Interviewer: The site on this acyl-CoA thioester hydrolase from Bacteroidota mixes aromatic side chains on strands with acidic and basic ones nearby. How does a nanobody satisfy both greasy and charged neighbours?

The target sequence is: MTNSSNSAKFSHTIQVQAEDIDLLGHVNNVVYLRWVQEVATAHWHYAATENLKKLYLWVVLRHEIDYLRPAFLTDQIQGFTWVGEHQGAKFDRFVTLYRAGSEQLLASAKTTWCLLDATTLRPKRIDQDILAIL

The starting nanobody is: DVQLQASGGGSVQAGGSLRLSCVASQNVSRFFLTGWYRQVPGSQRERVALIFGDNIYYAGSVEGRFTISRDNAKNSIYLQMNNLKPEDSAVYYCRADRRREYWGQGTQVTVSS

Predicted starting complex, target first:
């Protein structure tokens, strides 16, 4: 039995806020997308050194999200994230959002991120300095 | 896609033991959630034992008697069930999550008194 994988085990907890609830009594779908980005951003801020954060920026090119179950004001959300394939300046990232305490999957997303040089704002090829920490 | 094949069920008398196995088509270290659920006809599927992130969960009714484990070399998830009771009789399903919830086909456990 092993538990020593270097795959991303990053998780991030989000509290549902009253303003997240729509007129139907559940969390608005646009809020799920905000949570997806919050989880991804939290992982970058956790994993990257201060120097890497100064050198690089990430911008989103595409989100693909499946809305699987509703979320409610009483829920606490637990997000998990990991990276997939990269090509050139692009990196795929996955986020799953769960209802805490119940292990029910609420949403699953794939986001295509593009790495930019923070000074020139031009796309920057994904290299080992990024691969080593994600 | 991920495929999960559950096995190890059978009939046993109360007090006996069984070990359930679930073989995944991918390395089990890639899943943030792996575990076992069970279902009695007419009821909803209930969680039995789970590894979820850094945490392990056991249902109160099985704590101390069941042990979940993983073997990455064999791409397998196990449920060791000791001191079985008639109320443990059910179809047991393994689960693993990556981008989706994936479920095994189930394996029947029958405990006679």
């Amino acid at each position: 039995m092993t538990n020593s994988s270097n795959s991303a085990k990053f998780s991030h907890t989000i509290q549902v806020q009253a303003e997240d609830i729509d007129l139907l009594g559940h969390v608005n779908n646009v809020v799920y997308l905000r949570w997806v980005q919050e989880v991804a951003t939290a992982h970058w801020h956790y994993a990257a050194t201060e120097n890497l954060k100064k050198l690089y920026l990430w911008v989103v090119l595409r989100h693909e999200i499946d809305y699987l179950r509703p979320a409610f004001l009483t829920d606490q959300i637990q997000g998990f994230t990991w990276v997939g394939e990269h090509q050139g300046a692009k990196f795929d990232r996955f986020v799953t959002l769960y209802r805490a305490g119940s292990e029910q999957l609420l949403a699953s997303a794939k986001t295509t991120w593009c790495l930019l040089d923070a000074t020139t704002l031009r796309p920057k090829r994904i290299d080992q300095d990024i691969l080593a920490i994600l | 896609d991920v495929q999960l094949q559950a096995s190890g069920g059978g009939s046993v008398q109360a007090g006996g033991s069984l070990r359930l196995s679930c073989v995944a088509s991918q390395n089990v270290s890639r899943f943030f959630l792996t575990g076992w659920y069970r279902q009695v006809p007419g009821s909803q599927r209930e969680r039995v034992a789970l590894i979820f992130g850094d945490n392990i969960y056991y249902a109160g009714s099985v704590e101390g008697r069941f042990t979940i484990s993983r073997d990455n070399a064999k791409n397998s998830i196990y449920l060791q069930m000791n001191n079985l009771k008639p109320e443990d009789s059910a179809v047991y399903y393994c689960r693993a999550d990556r981008r989706r919830e994936y479920w095994g086909q189930g394996t029947q456990v029958t405990v006679s008194s």

Designer: It has to match them position by position. Every structure and outcome here is a prediction, with no binding measurements behind it. Numbering runs sequentially along each chain, without an antibody scheme. Each design builds on the best so far, the incumbent.

Interviewer: What happens with F to K at position 32, in CDR1?

Designer: Predicted binding is weaker, so the starting design stays. The binder's F32 rests against the target's A8, K9, F80 and W82, whereas the lysine version has no reliable pose. A positive charge may be unwelcome among those rings and near the target's lysine.

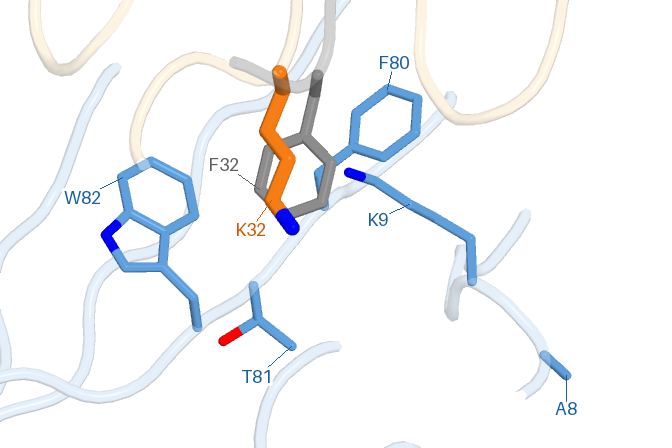
F to K at position 32 beside target A8, K9, F80 and W82, with the old side chain gray, the new one orange and target residues blue. Each close-up shows one of several predicted models, with close polar atoms joined by dashes; a bond that most other predictions lack is treated as absent in the text.

Interviewer: And R to Y at position 100, in CDR3?

Designer: That is a predicted gain, and it becomes the incumbent. The arginine forms a salt bridge with the target's D66. Tyrosine hydrogen-bonds to the same aspartate and also lies against it and target S108. The ring plausibly adds a close fit while its hydroxyl keeps the acid partnered.

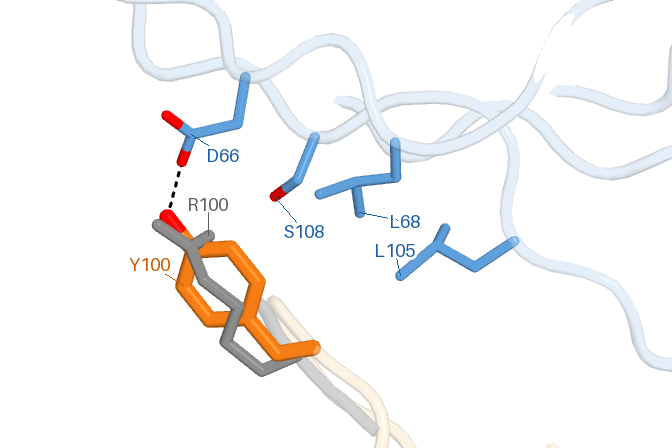
R to Y at position 100, with target D66, L68, L105 and S108.

Interviewer: What about D to F at position 54, in CDR2?

Designer: The prediction shows a large loss, and the aspartate stays. It only grazes the target's S7, yet with phenylalanine no dependable pose emerges. So faint a contact does not explain the result.

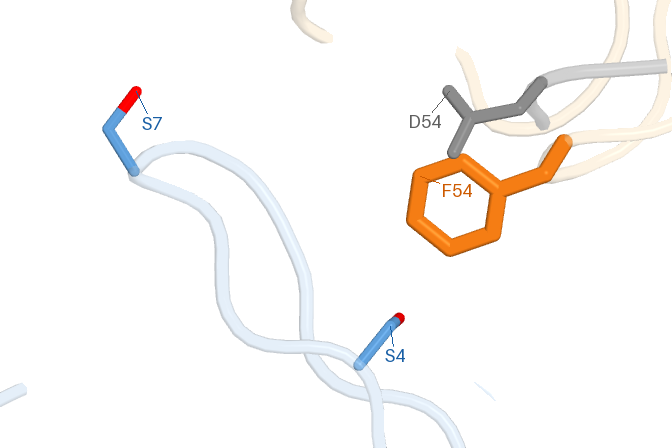
D to F at position 54, near target S4 and S7.

Interviewer: How about S to D at position 29, with Y to K at position 57?

Designer: The pair comes out ahead in the prediction, and both replacements carry forward. Position 29, in CDR1, has no lasting target contact before or after. In CDR2, the tyrosine has none either, but K57 forms a salt bridge with the target's E103. The binder's E101 also gains a hydrogen bond to the backbone of target L105. The new charge pair is a likely contributor, though neither replacement is tested alone.

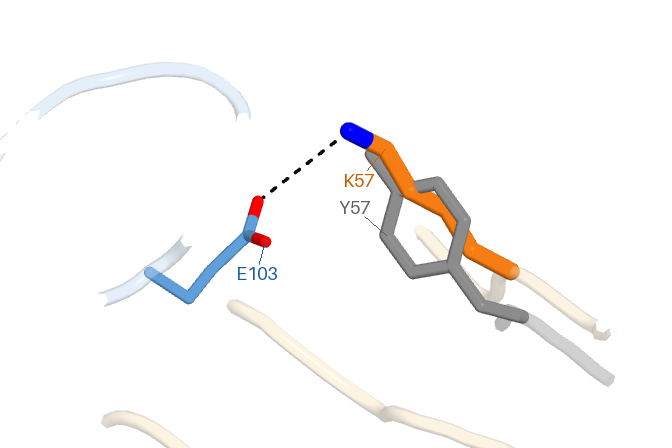
Y to K at position 57, with target E103.

Interviewer: Next, L to I at position 33 and D to N at position 97?

Designer: Predicted binding is greatly reduced, and neither is kept. The binder's L33 leans on target E103, while its D97, in CDR3, touches and hydrogen-bonds to target Y98. The variant cannot be placed with confidence. Earlier branching in isoleucine or the missing charge in asparagine could be responsible.

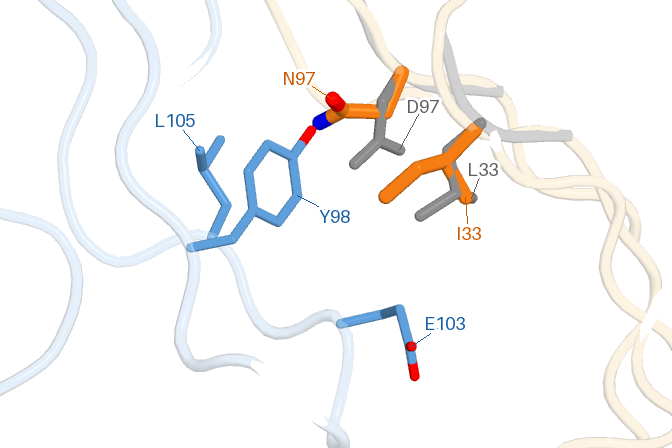
L to I at position 33 and D to N at position 97, laid onto the earlier pose, with target Y98, E103 and L105.

Interviewer: What of R to L at position 30, with E to F at position 101?

Designer: The modelled interaction gets much weaker, so the incumbent stands. The binder's R30 has no steady partner, but its E101 forms a salt bridge with target R69, touches target L105 and hydrogen-bonds to that leucine's backbone. No convincing pose results. Phenylalanine cannot pair with an arginine as glutamate does, which may matter, though the replacements are not separated.

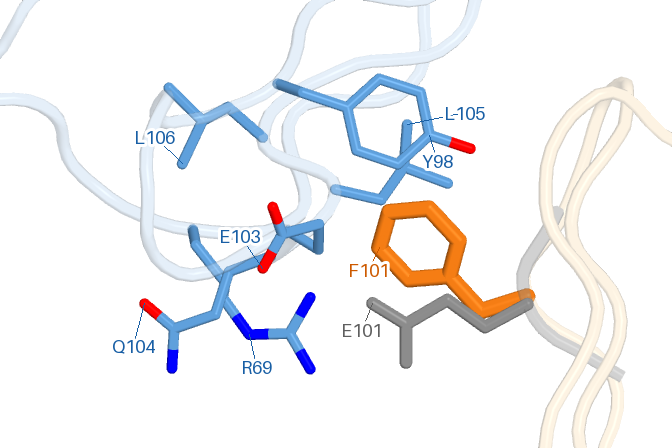
E to F at position 101, laid onto the earlier pose, with target R69, Y98, E103 and L105.

Interviewer: Suppose we take R to T at position 98 and Y to R at position 100?

Designer: That falls far behind in the prediction and is dropped. The binder's R98 lies against target W82, while threonine only brushes W82 and T96. At position 100, arginine just skims target D66 and L105, losing the tyrosine's hydrogen bond and close fit. The binder's D29 gains a backbone hydrogen bond to target K9, but its F32 leaves target A8. CDR3 seems to loosen at both replaced positions.

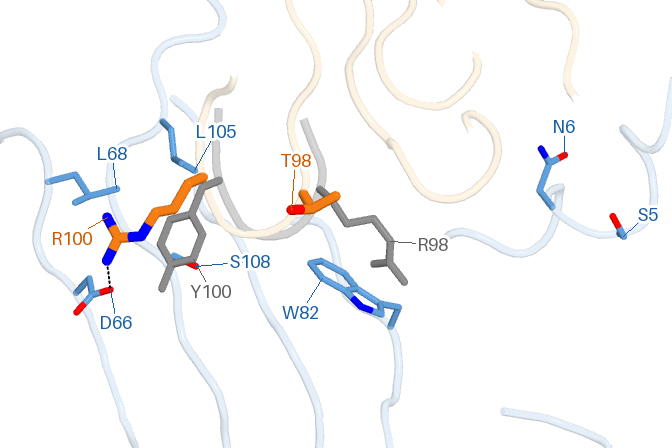
R to T at position 98 and Y to R at position 100, with target D66, L68, W82, L105 and S108.

Interviewer: And Y to W at position 100?

Designer: It is a predicted loss, so tyrosine remains. Tryptophan still sits against the target's D66 and S108, but the hydrogen bond to D66 disappears. That suggests a ring does best here with a well-placed donor.

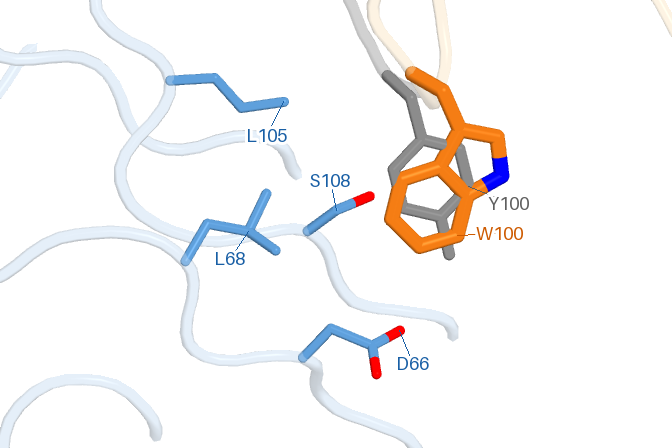
Y to W at position 100, with target D66, L68, L105 and S108.

Interviewer: What does D to Y at position 97 do?

Designer: Predicted binding is far weaker, and the incumbent holds. The aspartate touches and hydrogen-bonds to the target's Y98, while the tyrosine variant finds no trustworthy pose. A bulky neutral ring probably cannot stand in for a short acid there.

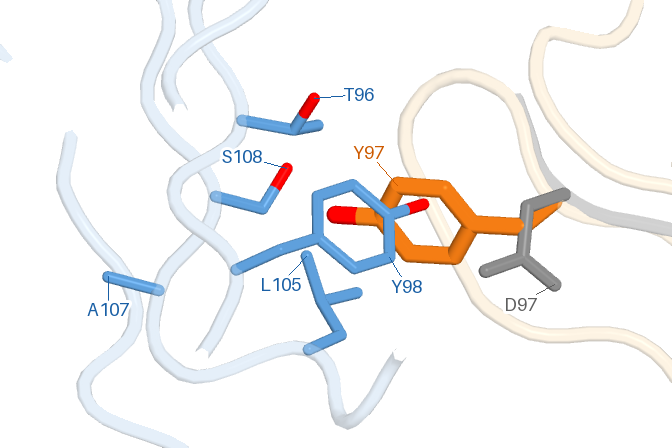
D to Y at position 97, laid onto the earlier pose, with target T96, Y98, L105 and S108.

Interviewer: Then F to V at position 52, with R to P at position 98?

Designer: A large predicted loss follows, and both are discarded. The binder's F52, in CDR2, presses against target F80 and E103, and its R98 against target W82. The variant's placement is uncertain. Valine has less reach and proline restricts the backbone, so either could disturb the fit.

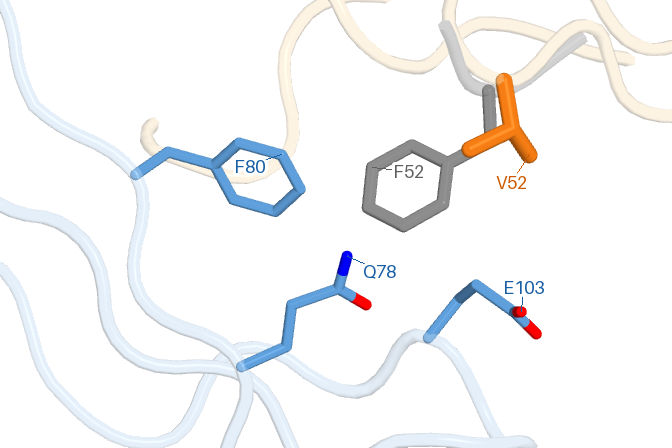
F to V at position 52, laid onto the earlier pose, with target Q78, F80 and E103.

Interviewer: What about F to Q at position 32?

Designer: Predicted binding is greatly improved, making this the incumbent. Phenylalanine contacts the target's A8, F80 and W82. Glutamine gives up A8, keeps F80 and W82, settles against Y98, and hydrogen-bonds to T96 and Y98. Elsewhere, the binder's R47 and K57 gain hydrogen bonds to the backbone of target G101, and its F52 reaches target Q78, although its R99 loses contact with target W82. A neutral amide apparently suits the hydroxyls among these rings, without the charge that lysine brings.

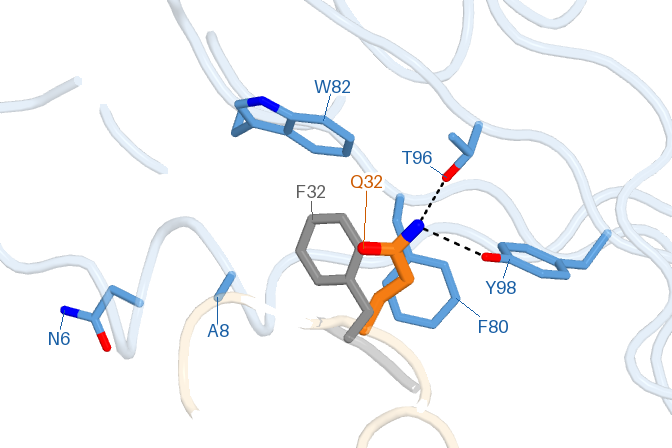
F to Q at position 32, with target A8, F80, W82, T96 and Y98.

Interviewer: And D to L at position 54?

Designer: This comes out behind in the prediction and is not kept. Neither side chain holds a steady target contact, but the binder's K57 loses its hydrogen bond to the backbone of target G101. With phenylalanine also faring poorly, the aspartate may help CDR2 indirectly, perhaps through loop shape.

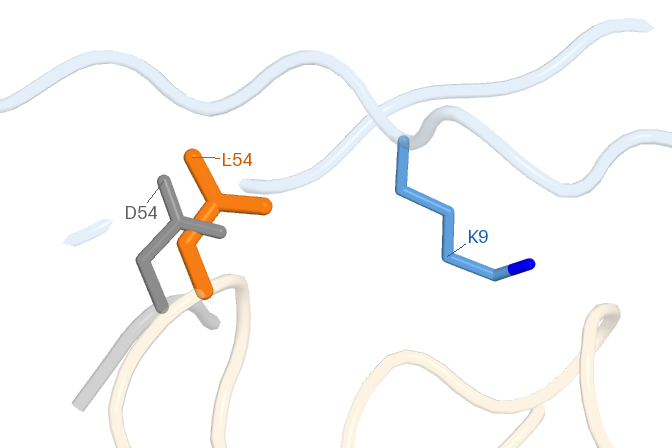
D to L at position 54, with target K9.

Interviewer: How does F to Y at position 52 fare with D to S at position 97?

Designer: The modelled interaction gets far weaker, leaving the incumbent in place. The binder's F52 nestles among target Q78, F80, Y98 and E103, and its D97 hydrogen-bonds to target Y98. The variant yields no reliable pose. The added hydroxyl might crowd its neighbours, or serine might be a poor substitute for the acid.

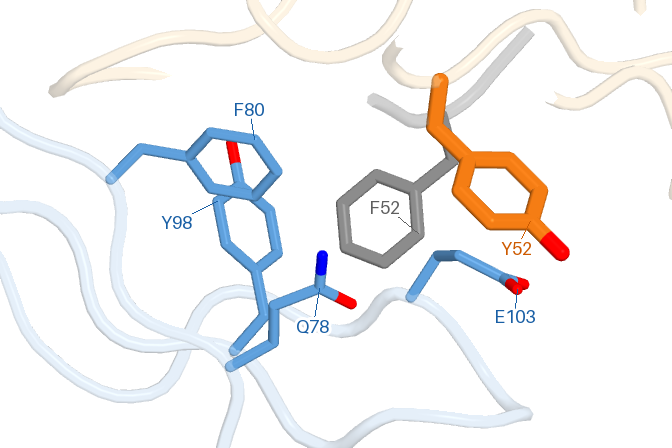
F to Y at position 52, laid onto the earlier pose, with target Q78, F80, Y98 and E103.

Interviewer: What about D to Y at position 97, now alongside the binder's Q32?

Designer: Again the predicted loss is large, and aspartate stays. Its contact and hydrogen bond with target Y98 give way to a model with no dependable pose. Bulk or lost charge seems costly in both backgrounds.

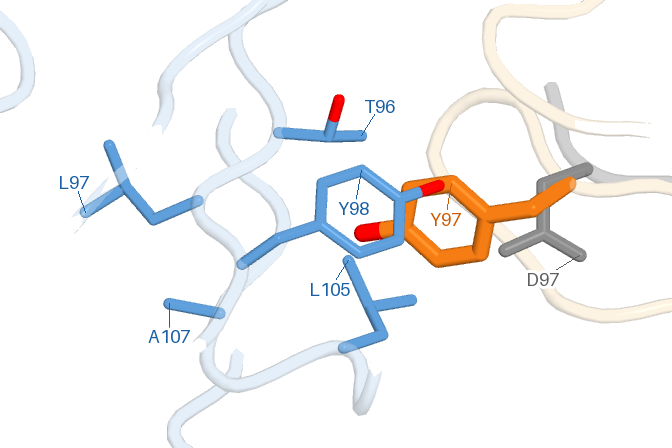
D to Y at position 97, laid onto the earlier pose, with target T96, Y98, L105 and A107.

Interviewer: And R to H at position 95, in CDR3?

Designer: Predicted binding is sharply reduced, so arginine is retained. It hydrogen-bonds to the backbone of the target's E103, whereas the histidine version cannot be confidently positioned. Histidine is shorter and mostly neutral, and may not reach that backbone.

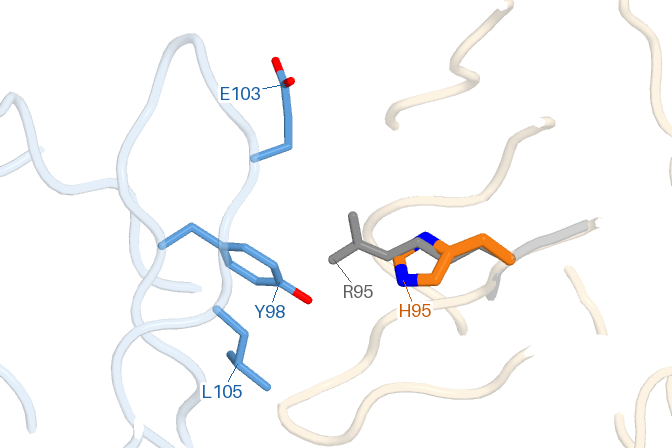
R to H at position 95, laid onto the earlier pose, with target Y98, E103 and L105.

Interviewer: What do R to L at position 30 and E to F at position 101 do on this incumbent?

Designer: Predicted binding is weaker, though less drastically than before, and the pair is set aside. Leucine faintly touches the target's N6 and A8, where arginine has no steady contact. Phenylalanine keeps the glutamate's contact with target L105 but loses the salt bridge to target R69. That missing charge pair is a plausible cause, though not isolated.

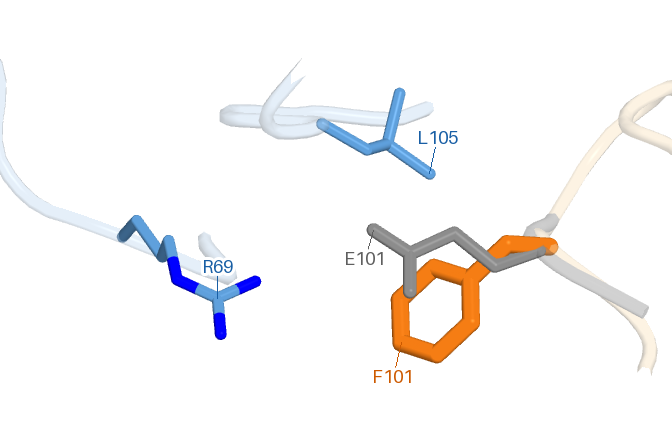
E to F at position 101, with target R69 and L105.

Interviewer: What about D to E at position 97, with Y to H at position 100?

Designer: They come out far behind in the prediction, and neither carries forward. Glutamate preserves the contact and hydrogen bond with target Y98. Histidine hardly reaches target D66, losing the tyrosine's hydrogen bond there and its contact with target S108. The binder's E101 also parts from target R69 and L105, and its K57 loses the hydrogen bond to target G101. The longer acid, the smaller ring or both may shift CDR3.

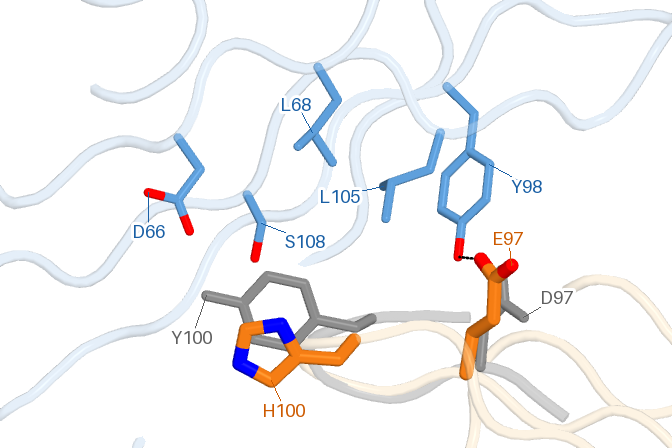
D to E at position 97 and Y to H at position 100, with target D66, Y98, L105 and S108.

Interviewer: Which design is best overall?

Designer: The one combining S to D at position 29, F to Q at position 32, Y to K at position 57 and R to Y at position 100. Its predicted binding is far stronger than the starting design's, and its interface is modelled with confidence.

Its sequence is: DVQLQASGGGSVQAGGSLRLSCVASQNVDRFQLTGWYRQVPGSQRERVALIFGDNIKYAGSVEGRFTISRDNAKNSIYLQMNNLKPEDSAVYYCRADRRYEYWGQGTQVTVSS

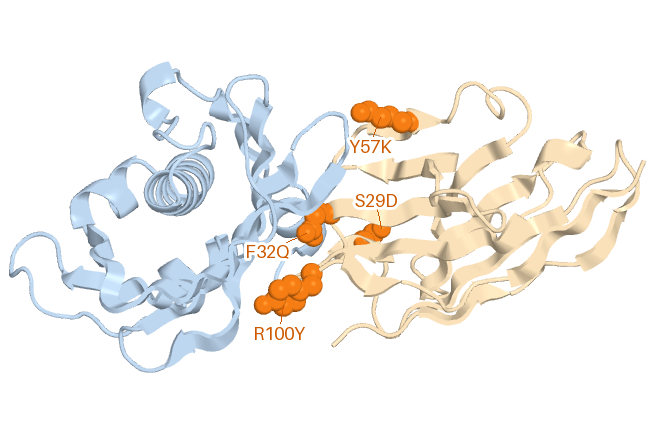
The whole final complex, with the target pale blue, the binder pale orange and side chains that differ from the start as orange spheres.

Interviewer: So what does this target want from a binder?

Designer: The predictions favor a neutral amide at binder position 32, lying among the target's rings and hydrogen-bonding to its T96 and Y98. At binder position 100 they favor tyrosine, which offers target D66 both a ring and a hydroxyl. Around target E103, the best model uses the binder's R47 and K57 for salt bridges, R95 for a backbone hydrogen bond, and L33, L50 and F52 for nonpolar contact. It also keeps the binder's short acid D97 facing target Y98, E101 facing target R69, R98 against target W82, and R99 against target F94.

The predictions disfavor lysine at binder position 32, greasy residues at 54, histidine at 95, tyrosine at 97, and arginine or tryptophan at 100. Replacements at 30, 33, 52, 98 and 101 lose only in pairs, so those warnings are less certain.